# Loop substitutions in a nanobody modelled against a RelE family toxin

The nanobody covered a mostly helical face of a RelE family toxin from Bacteroidota, where a hydrophobic patch, bordered by a strand, lay next to charged side chains. All structures and binding effects described here were computed, and none was measured.

Target sequence: MAYSISIAEVAENDIREAFLWYEEQKTNLGSLFGQHVSKAVESIQGNPLKTQIRYGNTRIFLLEKFPYGIHFRVNETKKHVLIVAVFHTSKDAESWTLRG

Starting nanobody: QVQLVESGGGLVQAGGSLRLSCAASGFPIMVWRMEWYRQAPGKEREGLATIGIFGHGTRYADSVKGRFTISRDNAKNTVYLQMNSLKPEDTAVYYCNVDGFPGRGGGYNYWGQGTQVTVSA

The two are predicted to dock like this:
Amino acid sequence: MAYSISIAEVAENDIREAFLWYEEQKTNLGSLFGQHVSKAVESIQGNPLKTQIRYGNTRIFLLEKFPYGIHFRVNETKKHVLIVAVFHTSKDAESWTLRG
Amino acid sequence: QVQLVESGGGLVQAGGSLRLSCAASGFPIMVWRMEWYRQAPGKEREGLATIGIFGHGTRYADSVKGRFTISRDNAKNTVYLQMNSLKPEDTAVYYCNVDGFPGRGGGYNYWGQGTQVTVSA
């Protein structure tokens, strides 16, 4: 069976903040960012173990066209993926672990 | 100006189906959680369904689980509620809402008029 996927509320907030920031830079740039995140979430769901663990039990999927990484965890027993953060690639690695 | 406009209500016999729409303007639903509520006369508003961004993270009240389905179409900036196996106790005014929007208790003044659903025995 394919993996199920959910997005933590804090990660939804990350996406919203980035979306709104890009939209302030240029009309429809936020929408493009959102589309890229949505496709990345689908890619993660389709093959979540392809992405190696980067810290703790968290993996990072890098977006192609935006300097953001999608941080996620995989529960292999329940076949479930949890998106825990969406951070700009310049964000300090120490702050990543504050999301647990 | 943020606006949510509900439509698709009407009179239907018990056991029937209706599909409600919530057209949003003034903000992009793509990055917000969207919800459906209802309120019958003399009762408090009852939360029915929540849908997260990109369609993930749906939740339903026990009273409607298995009968109602929330969905979203980000390109049309619209949220839907498919209601099947309707019962007379589903009679209410139905509202959509945006979770976490600035303000208090389910948002500001955009609790508009809603859409009336009446289920006859």

Numbering runs sequentially along each chain and follows no antibody scheme. At the start, the nanobody's CDR1 lay against the target's Arg16 and Phe19, and its Arg33 formed a salt bridge with target Glu12. In CDR2, Ile53 and Phe54 covered the patch around the target's Ile7, Ile15 and Val37. Each round applied swaps to the working design, the best nanobody so far, and was compared with it.

## Phe19 and the hydrophobic patch

Round 1 put lysine in place of Met30 and proline in place of Gly52, and predicted affinity decreased sharply. Met30 had rested on the target's Phe19 and Gly34, whereas lysine kept only Phe19, and the nanobody shifted position. Proline, like glycine, only grazed target Glu12. A charge at a nonpolar contact was a plausible cause, although the swaps were not separated.

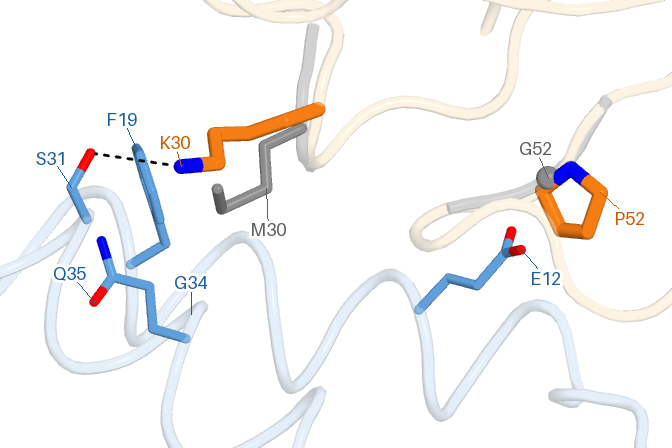
Lysine in place of Met30 and proline in place of Gly52 near target Glu12, Phe19 and Gly34, with old side chains gray, new ones orange and target residues blue. The close-ups each come from a single predicted structure, whose polar contacts are dashed; the description keeps to bonds found in a majority of the models.

With glycine in place of Pro28 and tyrosine in place of Phe54, round 2 left predicted binding essentially unchanged. Glycine gave up the contact with target Phe19. Tyrosine lost the target's Ile7 and Ile15, stayed on Val37 and Ser38, and hydrogen-bonded to the Gly34 backbone, which may have offset the lost packing. Neither swap was kept.

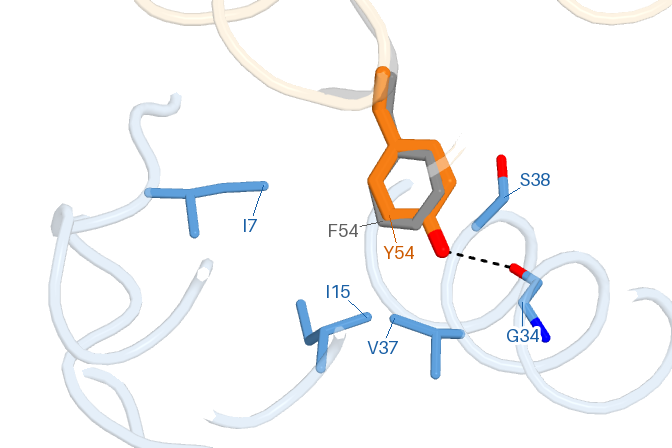
Tyrosine in place of Phe54, with target Ile7, Ile15, Gly34, Val37 and Ser38.

Round 3 combined methionine in place of Pro28 with arginine in place of Phe54. Predicted binding was greatly reduced. No reliable binding arrangement emerged, so new contacts could not be assigned. The largely nonpolar target surface under Phe54 would be expected to suit arginine poorly, though methionine may have contributed.

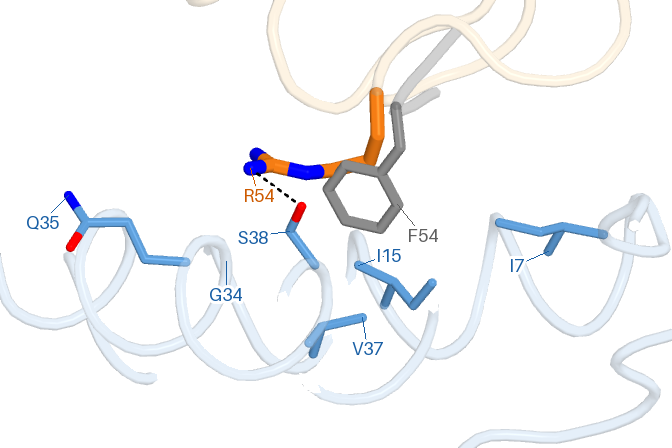
Arginine in place of Phe54, with target Ile7, Ile15, Val37 and Ser38.

In round 4, valine in place of Pro28 and proline in place of Gly52 made little difference to predicted affinity, and were not retained. Valine took over the packing on target Phe19, while proline again scarcely reached Glu12. Because Pro52 was tolerated here, Lys30 became the likelier source of the loss in round 1.

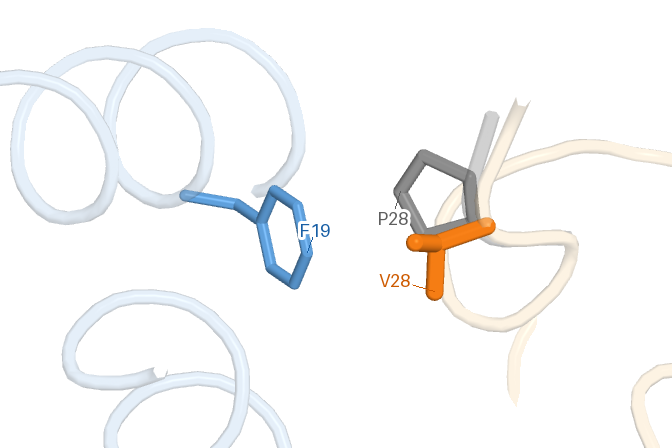
Valine in place of Pro28, beside target Phe19.

Threonine in place of Pro28 and asparagine in place of Gly52 followed in round 5, with predicted binding about the same. Threonine lay against target Phe19, asparagine stayed at the margin of Glu12, and the nanobody's His56 gained contact with target Val41. Position 28 seemed to accept various small residues. The starting sequence remained the working design.

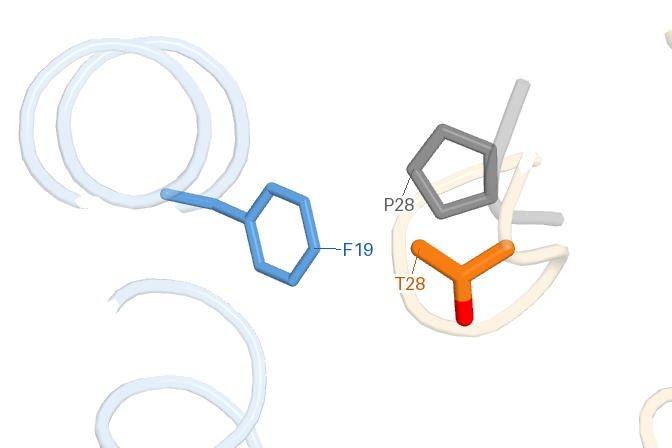
Threonine in place of Pro28, beside target Phe19.

## The loops around Arg16 and Phe19

Round 6 introduced proline in place of Val31, serine in place of Pro102 and threonine in place of Gly103. Predicted affinity increased, and this became the working design. Proline preserved valine's packing on the target's Arg16 and Phe19 and its backbone hydrogen bond to Arg16. Ser102 reached Arg16, where Pro102 had made no lasting contact, while Thr103 had no stable partner. A stiffer CDR1 or the new CDR3 contact could each have helped.

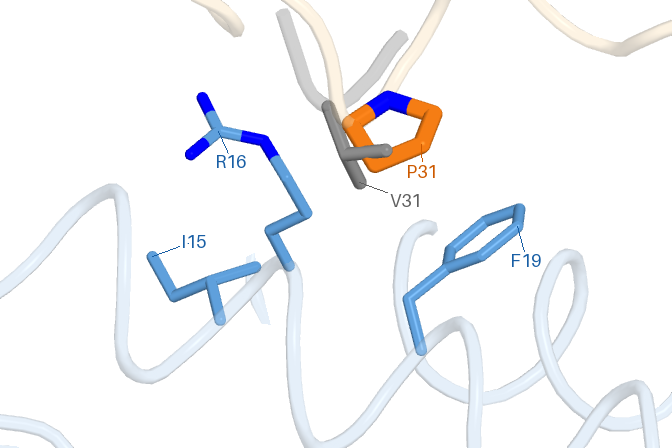
Proline in place of Val31, with target Ile15, Arg16 and Phe19.

Arginine in place of Pro31 and tyrosine in place of Phe54, tested in round 7, greatly reduced predicted binding. The complex could not be modelled with confidence. Since Tyr54 had been tolerated in round 2, suspicion fell on arginine, which put a long, positive side chain where proline had fitted against the target's own positive Arg16.

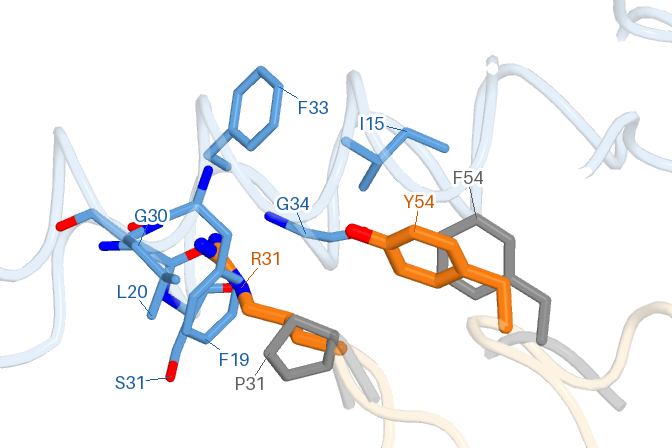
Tyrosine in place of Phe54 and arginine in place of Pro31, laid onto the earlier design's pose near target Ile15, Phe19, Leu20 and Gly34.

Round 8 placed serine in place of Pro28 and phenylalanine in place of Tyr108; predicted binding was improved, and both swaps were carried forward. Serine still touched target Phe19, and neither aromatic residue at 108 engaged the target steadily. Elsewhere, the nanobody's Thr103 gained packing on target Glu17 and its Phe54 lost Ile7. These contacts did not clearly explain the gain.

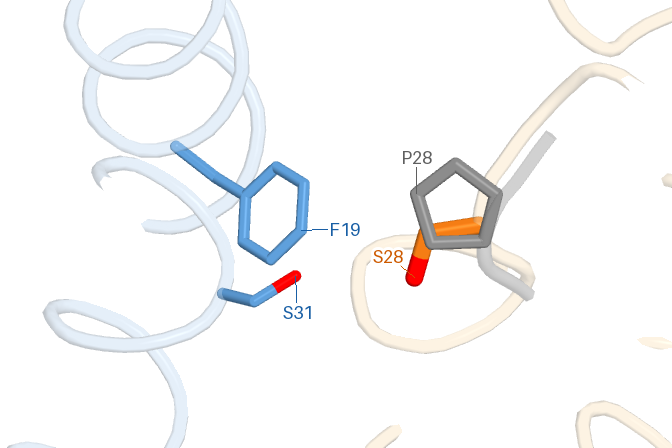
Serine in place of Pro28, with target Phe19 and Ser31.

Predicted affinity decreased in round 9, which used methionine in place of Ser28 and glutamate in place of Gly52. Methionine kept target Phe19 and added Glu23, but glutamate brought a negative charge close to target Glu12. The nanobody also lost hydrogen bonds from the Ile53 backbone to Glu12 and from Ser102 to target Glu17. Repulsion between the glutamates was a reasonable explanation.

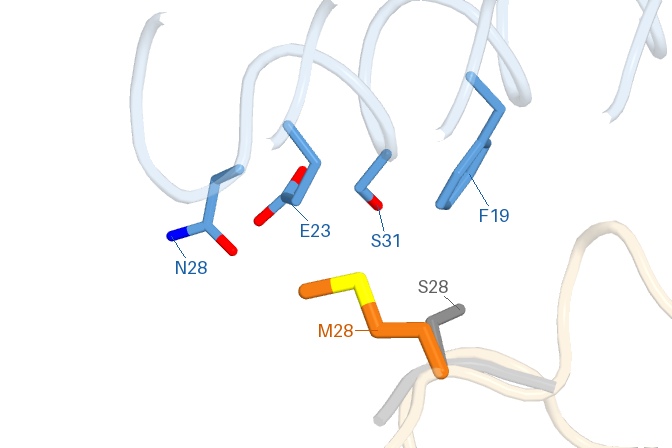
Methionine in place of Ser28, with target Phe19, Glu23, Asn28 and Ser31.

Round 10 brought lysine in place of Pro31, histidine in place of Gly52 and tryptophan in place of Gly100. The decrease in predicted affinity was large, and the nanobody's placement became uncertain. Lysine again set a positive charge at the position facing target Arg16. The glycines had only brushed the target's Glu12 and Arg16, so bulky rings might also have crowded the loops.

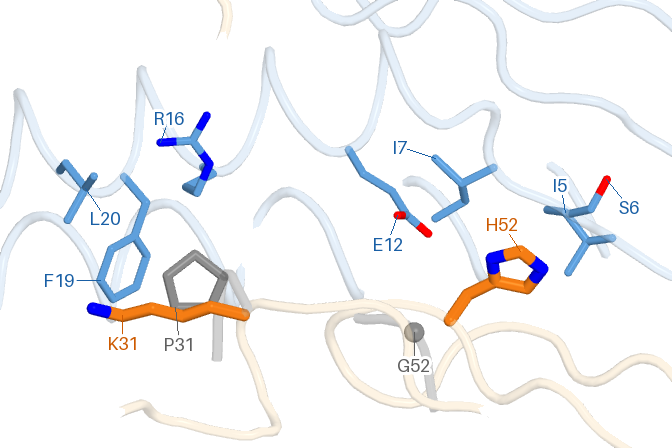
Lysine in place of Pro31 and histidine in place of Gly52, with target Ile7, Glu12, Arg16 and Phe19.

## Along the helix from Glu12 to Glu24

Alanine in place of Gly52 and aspartate in place of Ser102 reduced predicted binding in round 11. Alanine remained peripheral to target Glu12. Serine had packed on the target's Arg16 and hydrogen-bonded to Glu17, and aspartate did neither. The nanobody's neighbouring Phe101 and Thr103 lost their hydrogen bonds to Arg16 and Glu17, respectively, suggesting that an acid near Glu17 had pushed CDR3 away.

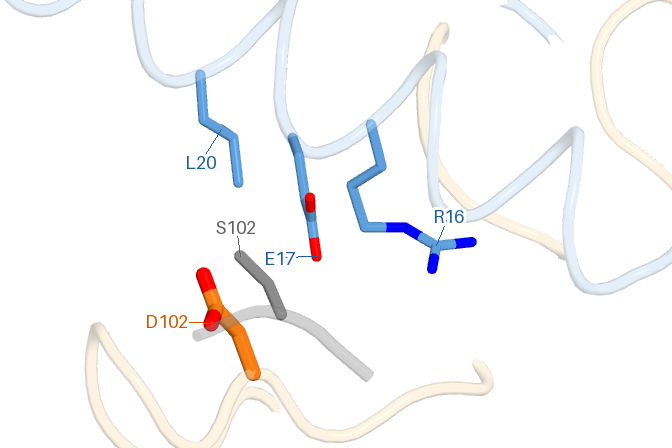
Aspartate in place of Ser102, with target Arg16, Glu17 and Leu20.

Round 12 comprised valine in place of Met30, glutamine in place of Phe54 and tyrosine in place of Arg104. Predicted affinity decreased steeply. Valine retained target Phe19 but not Gly34, and glutamine touched only Ser38, leaving Ile15, Gly34 and Val37. Tyrosine preserved arginine's packing on the target's Leu20 and Trp21 but could not replace its salt bridges to Glu17 and Glu24. Every swap removed contacts, so none could be singled out.

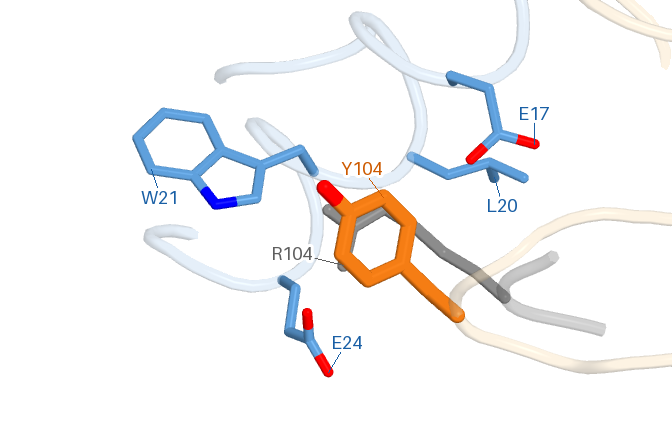
Tyrosine in place of Arg104, with target Glu17, Leu20, Trp21 and Glu24.

For round 13, aspartate in place of Pro31 and valine in place of Thr103 gave greatly reduced predicted binding. No dependable model of the complex resulted. Valine lacks the hydroxyl with which threonine could bond to target Glu17. Aspartate's charge complemented target Arg16, yet it fared like the basic residues at 31, hinting that compact, nonpolar packing mattered more there.

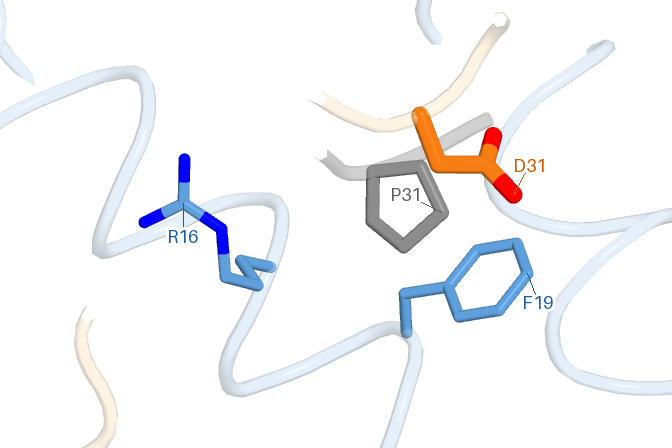
Aspartate in place of Pro31, with target Arg16 and Phe19.

Round 14 paired aspartate in place of Ile53 with glycine in place of Ser102, and predicted affinity decreased by a wide margin. Aspartate lost the packing on target Ile15 and the backbone hydrogen bond to Glu12, whose negative charge it now faced. Glycine lost the target's Arg16 and Glu17, and adjacent CDR3 backbone bonds disappeared. Both loops appeared to have loosened.

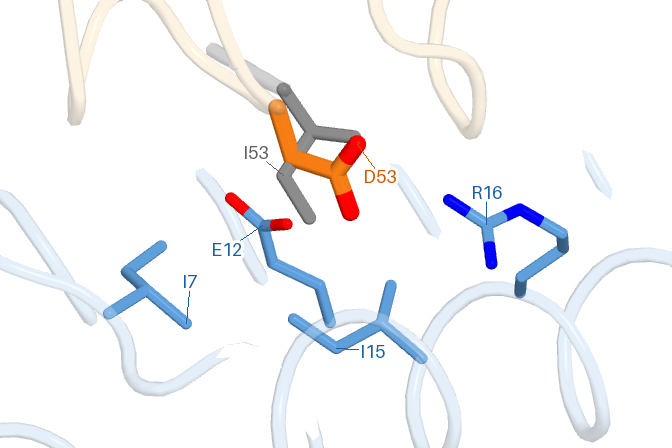
Aspartate in place of Ile53, with target Ile7, Glu12, Ile15 and Arg16.

Predicted binding was reduced in round 15 by leucine in place of Phe54, leucine in place of Gly100 and serine in place of Arg104. Leu54 stayed on the hydrophobic patch, keeping target Ser38 and exchanging Ile15, Gly34 and Val37 for Ile7 and Val41. Leu100 and Ser104 made no sustained contact, so arginine's salt bridges and packing were gone, along with CDR3 hydrogen bonds to the target's Arg16 and Glu17. The loss of this grip plausibly contributed.

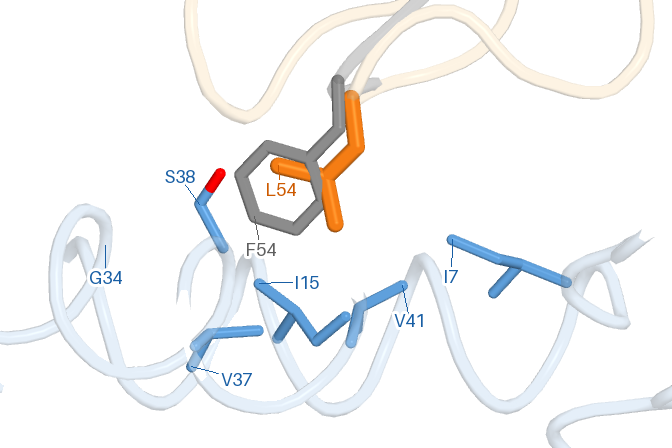
Leucine in place of Phe54, with target Ile7, Ile15, Val37, Ser38 and Val41.

In round 16, with leucine in place of Ile53 and asparagine in place of Asp99, predicted affinity increased, and both swaps were adopted. Leucine maintained the packing on the target's Glu12 and Ile15 and the backbone bond to Glu12. Asparagine had no steady contact, but removed a charge that had lain near target Glu9 in the starting design. That relief may have helped, though the contacts did not account for the gain: the nanobody's Phe101 lost its bond to target Arg16, Ser102 its bond to Glu17, and Arg104 its Glu17 salt bridge.

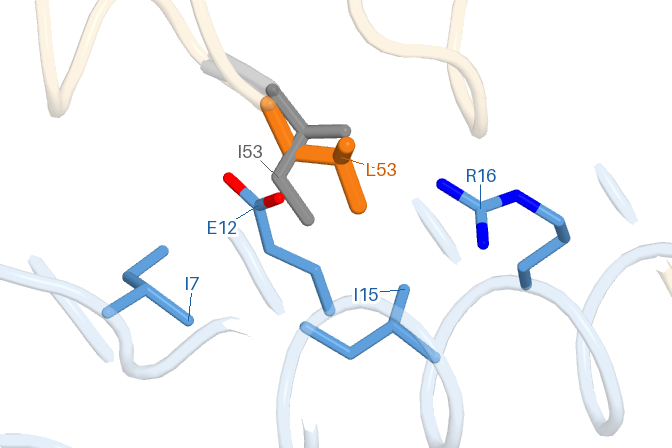
Leucine in place of Ile53, with target Ile7, Glu12, Ile15 and Arg16.

## What this surface asks of a binder

The round 16 design was the best overall, with a confidently modelled interface and predicted binding greatly improved over the start. It carried Ser28, Pro31, Leu53, Asn99, Ser102, Thr103 and Phe108.

Final nanobody: QVQLVESGGGLVQAGGSLRLSCAASGFSIMPWRMEWYRQAPGKEREGLATIGLFGHGTRYADSVKGRFTISRDNAKNTVYLQMNSLKPEDTAVYYCNVNGFSTRGGGFNYWGQGTQVTVSA

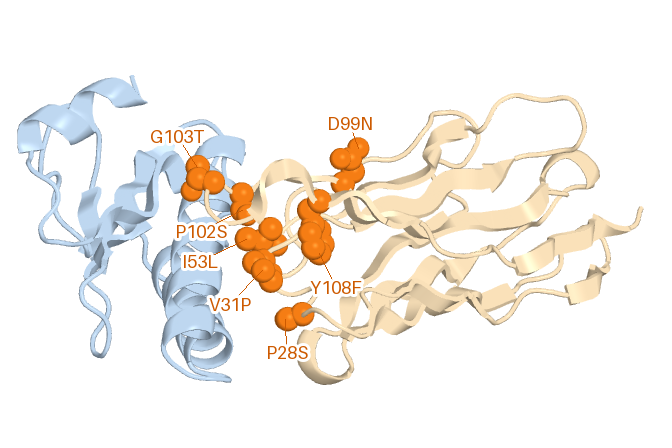
The final complex, with the target pale blue, the nanobody pale orange and side chains that differ from the start as orange spheres.

Because swaps came in groups, preferences at single positions remained inferences. The predictions favored a nonpolar core: methionine at binder position 30 against target Phe19 and Gly34, compact proline at 31 against Arg16 and Phe19, leucine or isoleucine at 53 against Ile15, and an aromatic ring at 54 over Ile7, Ile15 and Val37. Binder Trp32 added packing on target Arg16 and Leu20, and small residues suited position 28.

Around that core, the predictions favored partners for the target's acids: binder Arg33 for Glu12, hydroxyl side chains at 102 and 103 near Glu17, and Arg104 lying across Leu20 and Trp21 to reach Glu24. They disfavored designs with charges at binder positions 30, 31 or 54, acids at 52, 53 or 102, or no arginine at 104.